# Mutations at the interface of a minibinder with 8-oxo-dGTP diphosphatase

The target is 8-oxo-dGTP diphosphatase from Spirochaetales.

Target sequence: MSKVSIACIALLNGKILVAHRNPTGQMGGRWEFPGGKVEPGETDKEAVVREIKEEFGITVVYVGKKIAETSFIHNEEKVLLHAYRIYVPHDGIEKKYTLTEHTEYNWIPVEDVAKLNFVDSDLLLYPKVKSYILEELKK

Starting binder sequence: MDKYITVEVEKGPIFLKLYYDKDENGEIVPYLFIVNIDDEDAKPIIIKLTKEEAKKIEKIIEELKQ

Predicted structure:
Amino acid sequence: MSKVSIACIALLNGKILVAHRNPTGQMGGRWEFPGGKVEPGETDKEAVVREIKEEFGITVVYVGKKIAETSFIHNEEKVLLHAYRIYVPHDGIEKKYTLTEHTEYNWIPVEDVAKLNFVDSDLLLYPKVKSYILEELKK
Amino acid sequence: MDKYITVEVEKGPIFLKLYYDKDENGEIVPYLFIVNIDDEDAKPIIIKLTKEEAKKIEKIIEELKQ
Repeated sequence: MSKVSIACIALLNGKILVAHRNPTGQMGGRWEFPGGKVEPGETDKEAVVREIKEEFGITVVYVGKKIAETSFIHNEEKVLLHAYRIYVPHDGIEKKYTLTEHTEYNWIPVEDVAKLNFVDSDLLLYPKVKSYILEELKK
Repeated sequence: MDKYITVEVEKGPIFLKLYYDKDENGEIVPYLFIVNIDDEDAKPIIIKLTKEEAKKIEKIIEELKQ
């Protein structure tokens, strides 16, 4: 069976959420869309809820549709990467987001992803993510 | 205590959620989130509410959970 990871695309005030990985580990010190591995017995959408709660200390408002997917090879295994649109509250309602796996987060225009040192697998998603976000902003 | 209420329900194909968030002026106000969960391409409808509307909608959501 292929392993599955999710990536989360949140959009607030015309900007998307990105986070800077801790300096340790594989791809340490790079920017990414929030996300993580889907655990055994968990659906993709359950993993989204869990990862956002663990990483940012917040409860998603709603998990939307899968807007993109790709695959890549990691340690000789195929990994499926599924990107979901998500809806989250702004930070500062009760407190700032509480980061557990990242050094910082930012809300950026989707075009600015190209200016960041981004995780390689998330860059495979980026063309579709960009197209989706630009279409959302026309509304 | 006057904490920000969050309630949600699925009724048939409709997901409803009352929650608090910042508006464009930075004020924390209630919103109603509505989406058709049977239509993958449906865009959510998000409606800013008054306090009075939020109280009524909270009651409706709680009744729909039954």

All structures and binding outcomes are predictions from a modeled interface, not measurements.

## Binder strands facing target V61 and H90

Variant 1 introduces D21->R and F33->M into the starting design, the initial parent. Binder D21 lies against target P89, H90 and I93 and hydrogen-bonds to H90, while binder F33 covers target V61, Y62 and Y87. The calculation strongly disfavors the pair, and no reliable binding mode emerges. Either the charge reversal or the loss of the aromatic ring could be responsible.

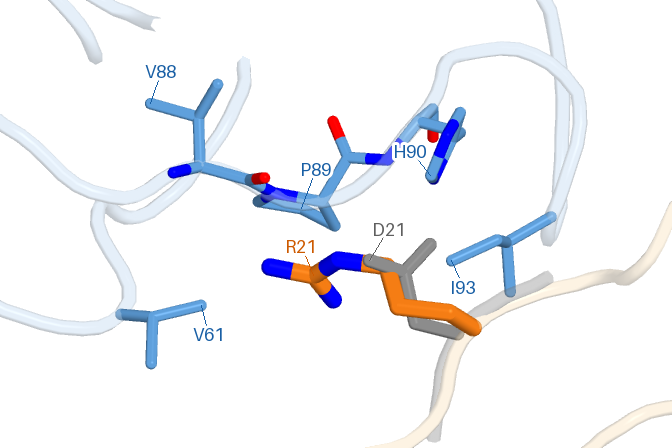
D21->R overlaid on the parent's pose, with the old side chain gray, the new one orange and target V61, P89, H90 and I93 blue. Dashes in these pictures mark polar contacts in a single prediction; the text counts only contacts that most of the models share.

Variant 2 combines K17->V with D21->A, beside target H90. Binder K17 rests on target V61 and hydrogen-bonds to the backbone of V60 and V61. These mutations are predicted to diminish binding greatly, leaving the binder's placement uncertain. Neither new side chain can form hydrogen bonds, so the variant may lack polar anchors.

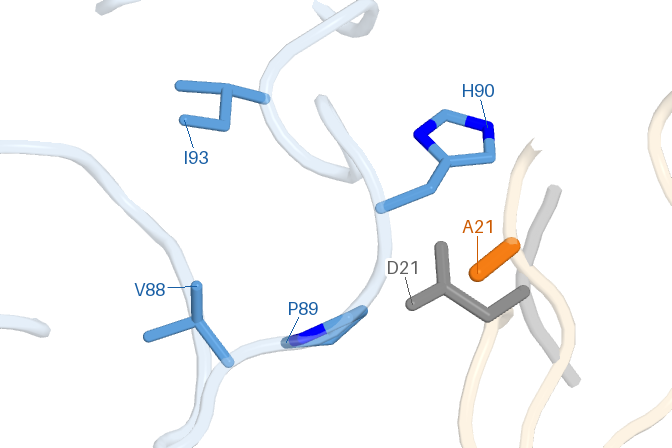
D21->A beside target V88, P89, H90 and I93.

## The binder loop near target K65 and Y87

Variant 3 carries I37->L and E40->W. In the parent, I37 contacts target Y62, and E40 only grazes target K65. The variant is disfavored by the calculation. The binder docks differently, with L37 on target Y62 and Y87 and W40 against target L11, I67, R85, Y132 and E136. The indole's broad new footprint may come at the expense of the original fit.

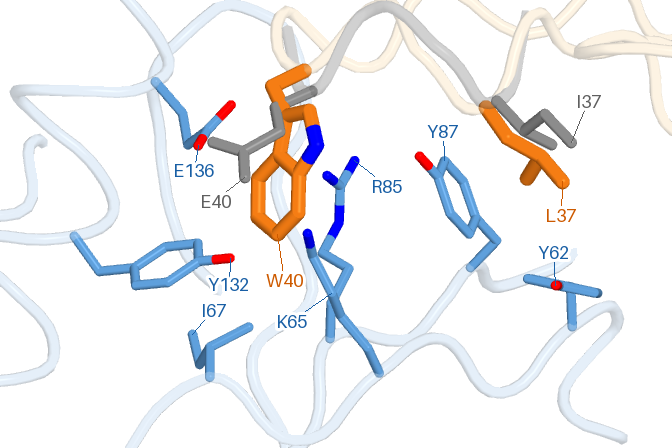
E40->W and I37->L near target Y62, I67, R85, Y87, Y132 and E136, with the parent overlaid on the new pose.

In variant 4, K17->V replaces the lysine bonded to the target backbone, and P44->F replaces a loop proline lying on target Y87. Predicted binding falls sharply, and the model finds no dependable arrangement. Valine cannot supply the lysine's hydrogen bonds, and phenylalanine may crowd or loosen the loop.

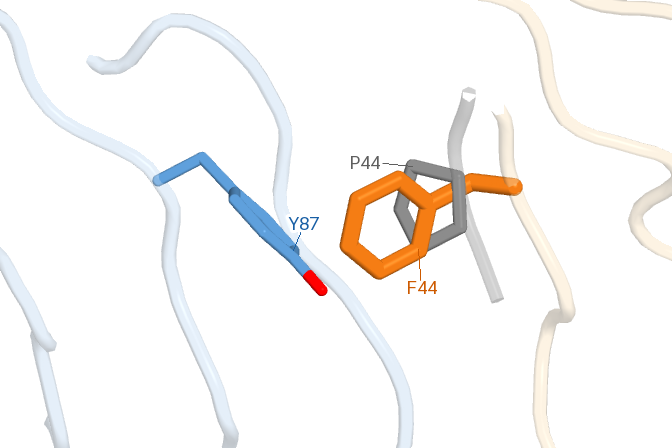
P44->F beside target Y87, overlaid on the parent's pose.

Variant 5 pairs V35->W, at a strand position touching target Y62, with D41->L, at a loop position salt-bridged to target K65. It is heavily disfavored and yields no trustworthy complex. Leucine cannot pair with the lysine's charge, and tryptophan may be too large for the valine's site.

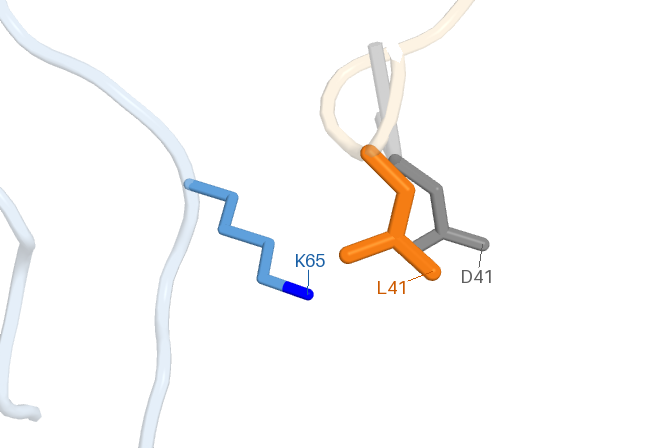
D41->L beside target K65, overlaid on the parent's pose.

## Binder strands along target Y62 and Y87–I93

Variant 6 makes D21->P, next to target H90, and F33->W, over target V61, Y62 and Y87. A large loss of binding is predicted, with no well-defined docking. Proline lacks a backbone NH and may distort the binder's second strand, while the larger ring may fit poorly on the third.

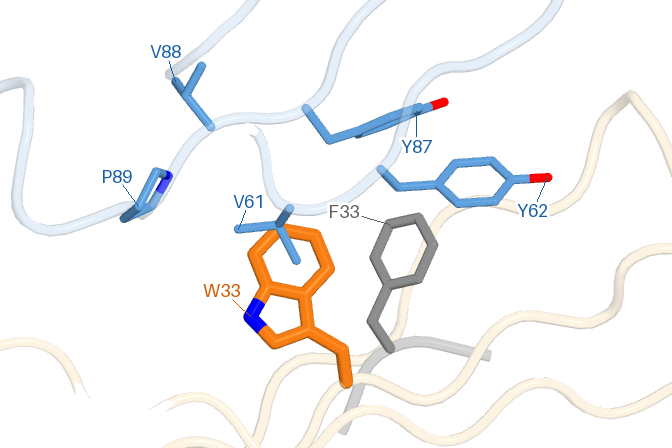
F33->W among target V61, Y62, Y87 and P89.

Variant 7 changes the same phenylalanine through F33->V and adds K43->H, in place of a loop lysine salt-bridged to target E136. The combination is predicted to diminish binding. In a shifted pose, binder V33 only brushes target V61, while binder H43 hydrogen-bonds to target E136 and contacts K139. Binder P44 gains target Y62, and binder K22 loses target G92. Valine seems too short to reach the target tyrosines, although its effect is not isolated.

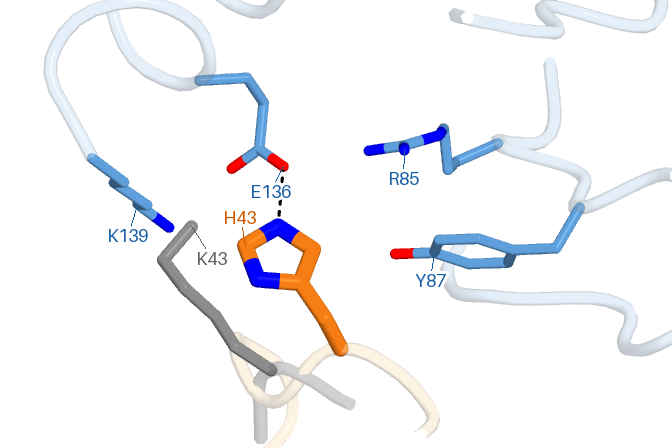
K43->H with target R85, Y87, E136 and K139.

Variant 8 joins D21->R to F33->I, again replacing the residues that meet target H90 and the V61/Y62/Y87 patch. The calculation disfavors it by a wide margin and cannot place the binder reliably. As in variant 1, a long cation may suit position 21 poorly, or an aliphatic chain may be an inadequate substitute for the ring.

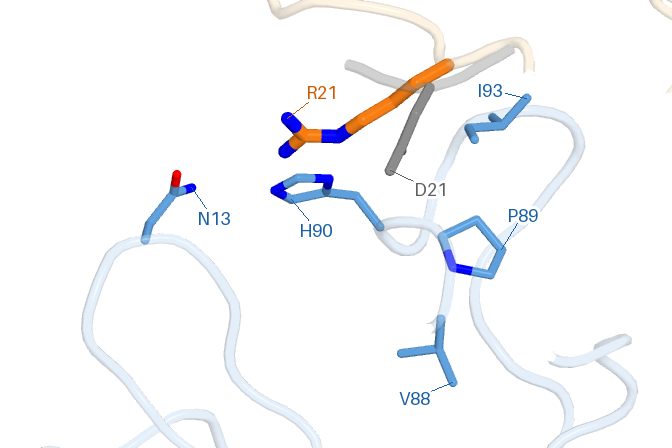
D21->R near target N13, P89, H90 and I93, overlaid on the parent's pose.

In variant 9, K22->Q accompanies F33->W at the tyrosine patch. Binder K22 lies along target H90 and G92 and hydrogen-bonds to the D91 backbone. Binding is predicted to diminish greatly, and the docking is unresolved. Both variants containing W33 fare badly, which suggests crowding without establishing it.

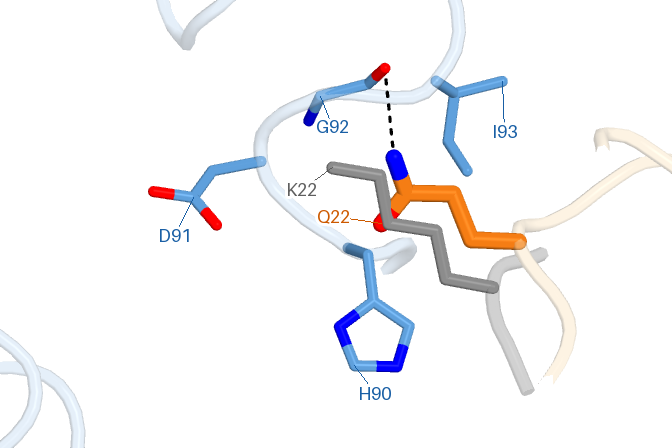
K22->Q beside target H90, D91, G92 and I93.

Variant 10 substitutes D21->M at the contact with target H90 and F33->H at the contact with target V61, Y62 and Y87. The pair is strongly disfavored, with no convincing bound structure. Histidine keeps a ring but may be too polar for this patch, and methionine may be too long for position 21.

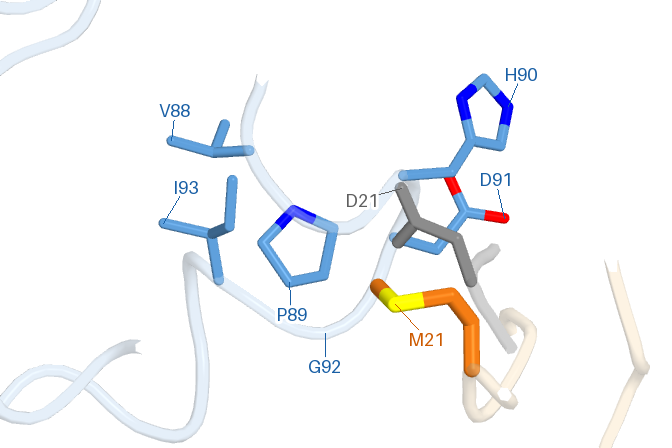
D21->M alongside target residues V88 through I93.

Variant 11 consists of F15->V and D21->L. Binder F15 leans on target Y62 from the same strand that presents D21 to target H90. Modeled binding drops steeply, and the binder's position is uncertain. Reduced cover for the tyrosine and added bulk at position 21 are both plausible causes.

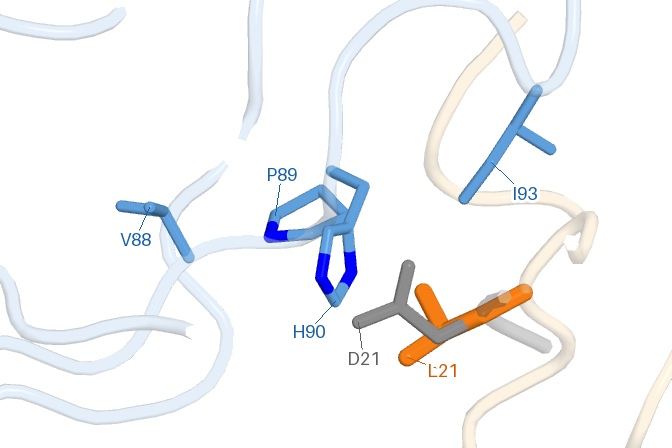
D21->L near target V88, P89, H90 and I93, overlaid on the parent's pose.

Variant 12 brings together D21->A and K22->W, replacing neighbors that hydrogen-bond to target H90 and D91, respectively. It is predicted to boost binding and becomes the parent, carrying both mutations forward. The pose shifts: binder A21 touches only target P89, binder W22 spreads across target I58, H90, K96 and Y97, and binder I28 leaves target I93. Burial of the indole probably outweighs the lost polar contacts. Alanine may allow the shift, but its presence in variant 2 shows that it does not guarantee a gain.

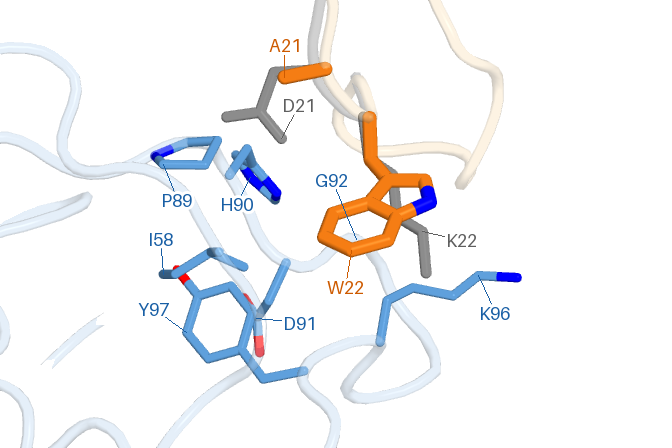
K22->W and D21->A with target I58, P89, H90, K96 and Y97, with the earlier binder overlaid on the new pose.

Variant 13 applies W22->K and V35->P to this parent, whose W22 reaches target I58, H90, K96 and Y97 and whose V35 touches target Y62. The calculation strongly disfavors the change. Binder K22 contacts target D91 and forms backbone hydrogen bonds to H90 and D91, P35 still meets target Y62, and binder K43 gains target K139. Losing the indole's packing is a likely cost, though proline may also strain the strand.

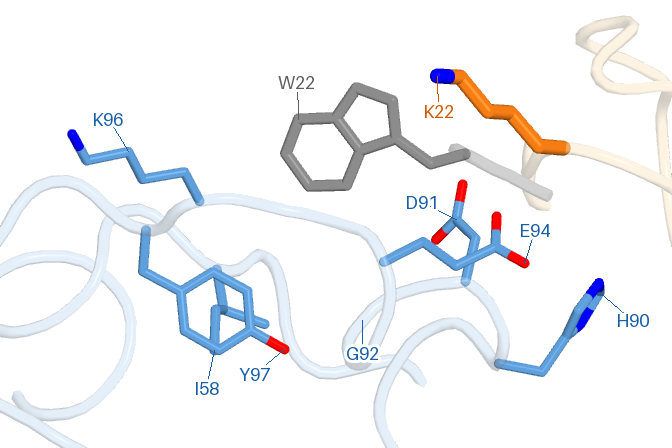
W22->K among target I58, H90, D91, K96 and Y97.

Variant 14 couples W22->K, at the site by target I58 and Y97, with K17->A, at the link to the target V60 and V61 backbone. Predicted binding is far weaker, and no credible complex forms. The variant probably gives up a nonpolar anchor and a polar one together.

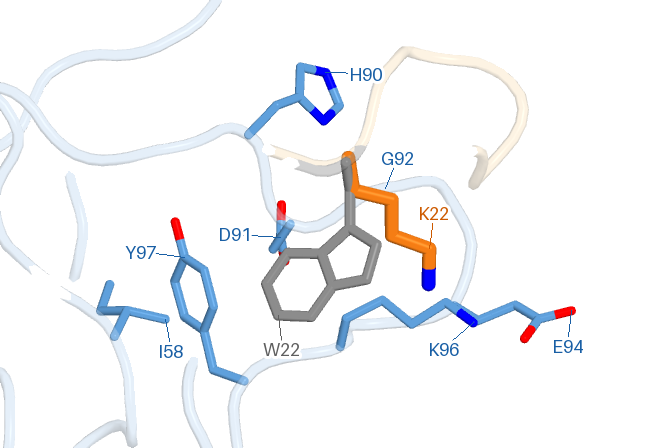
W22->K near target I58, H90, K96 and Y97, overlaid on the parent's pose.

## The interface rim and adjoining strands

Variant 15 contains I28->L in the binder's third strand and E62->K in its helix. Neither original residue keeps a consistent contact with the target in the parent. The variant is favored by the calculation, and both mutations pass into the new parent. L28 and K62 also lack persistent contacts. Elsewhere, binder W22 trades packing against target H90 for a backbone-to-backbone hydrogen bond with it and gains target D91, while binder I37 settles on target Y62. An indirect effect is possible, but the mutated residues' contacts do not explain the gain.

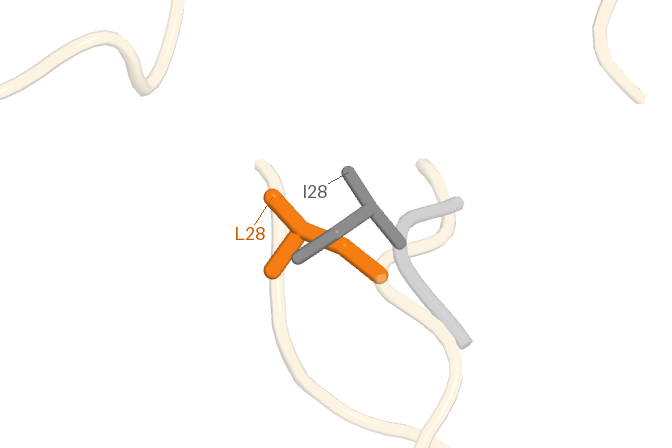
I28->L, with no target residue close enough to draw.

Variant 16 introduces D2->E and D23->H. Binder D2 forms a salt bridge from a loop to target K53, and D23, on the second strand, skims target G92 and I93. The pair is predicted to diminish binding greatly. E2 holds no lasting contact, and H23 only grazes target D91. Binder W22 loses target I58, D91 and the backbone-to-backbone bond with H90, while binder E24 approaches the like-charged target E94. The lost salt bridge, disturbed tryptophan and charge repulsion may all contribute.

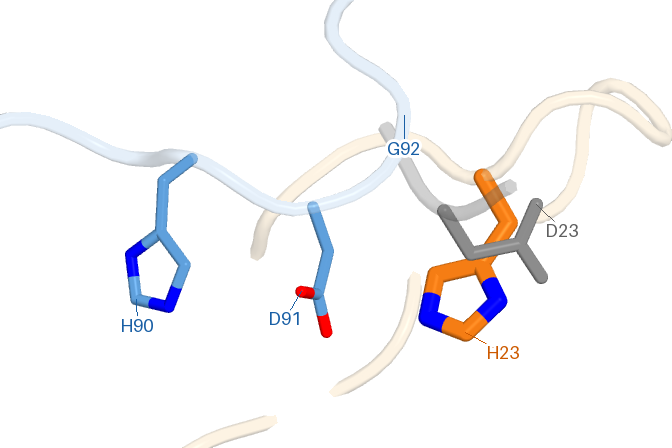
D23->H beside target H90, D91 and G92.

Variant 17 makes A21->S and V35->A, at residues touching target P89 and Y62, respectively. Predicted binding is essentially unchanged, and the parent is retained. Binder S21 contacts target P89 and H90 and hydrogen-bonds to the H90 backbone. Binder A35 still reaches target Y62, although I37 no longer does. A small polar gain may offset a small loss of packing, or both mutations may be nearly neutral.

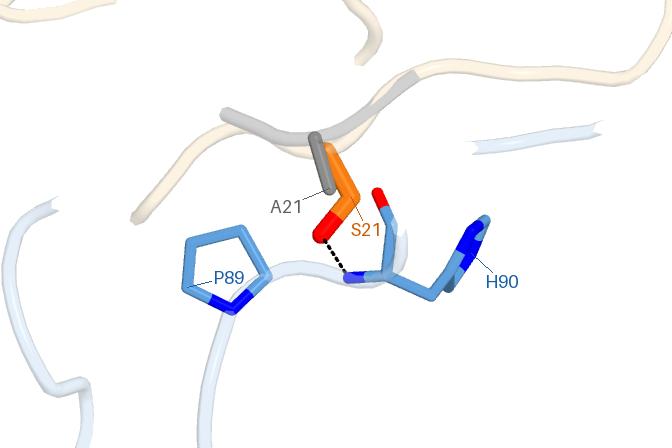
A21->S beside target P89 and H90.

Variant 18 combines D2->Y, at the salt bridge to target K53, with Y19->V, at a strand residue lying over target V61 and P89. It is strongly disfavored, and its binding mode is undetermined. Removing the charge and shortening the aromatic side chain could each cost a useful contact.

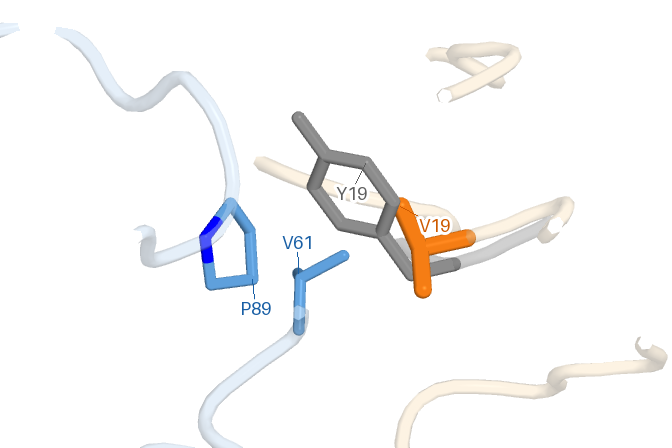
Y19->V with target V61 and P89.

## The whole interface

The best design is variant 15, which carries D21->A, K22->W, I28->L and E62->K. The calculation favors it greatly over the starting design and models its interface with confidence.

Final binder sequence: MDKYITVEVEKGPIFLKLYYAWDENGELVPYLFIVNIDDEDAKPIIIKLTKEEAKKIEKIIKELKQ

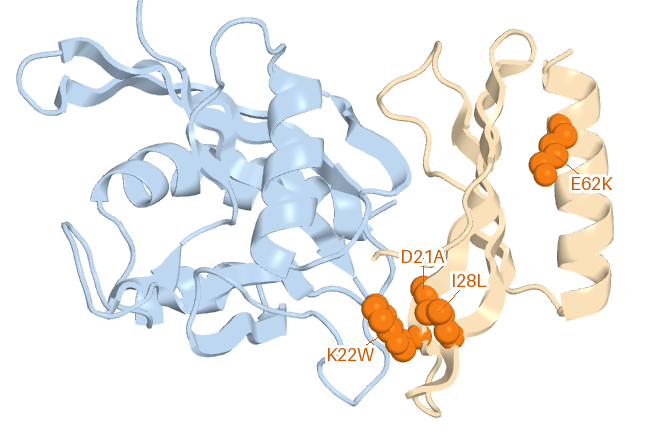
The final complex, with the target pale blue, the binder pale orange and the side chains that differ from the start as orange spheres.

The predictions favor a binder whose strands cover target V61, Y62, Y87 and P89 with aromatic side chains at positions 15, 19 and 33, supported by smaller nonpolar residues at 35, 37 and 44. They also favor tryptophan at binder position 22, reaching target I58, K96 and Y97, next to a small residue such as alanine or serine at 21. Around this core, the preferred design keeps binder K17 for hydrogen bonds to the target V60 and V61 backbone, and binder D2 and D41 for salt bridges to target K53 and K65.

The calculation disfavors variants that replace binder F33, shrink F15 or Y19, return W22 to lysine or alter those polar anchors, even with glutamate at position 2. The same holds for variants with a bulky residue or proline at binder position 21 or 35. Because every variant changes a pair of residues, these preferences are inferred from combinations and remain unproven for any single mutation.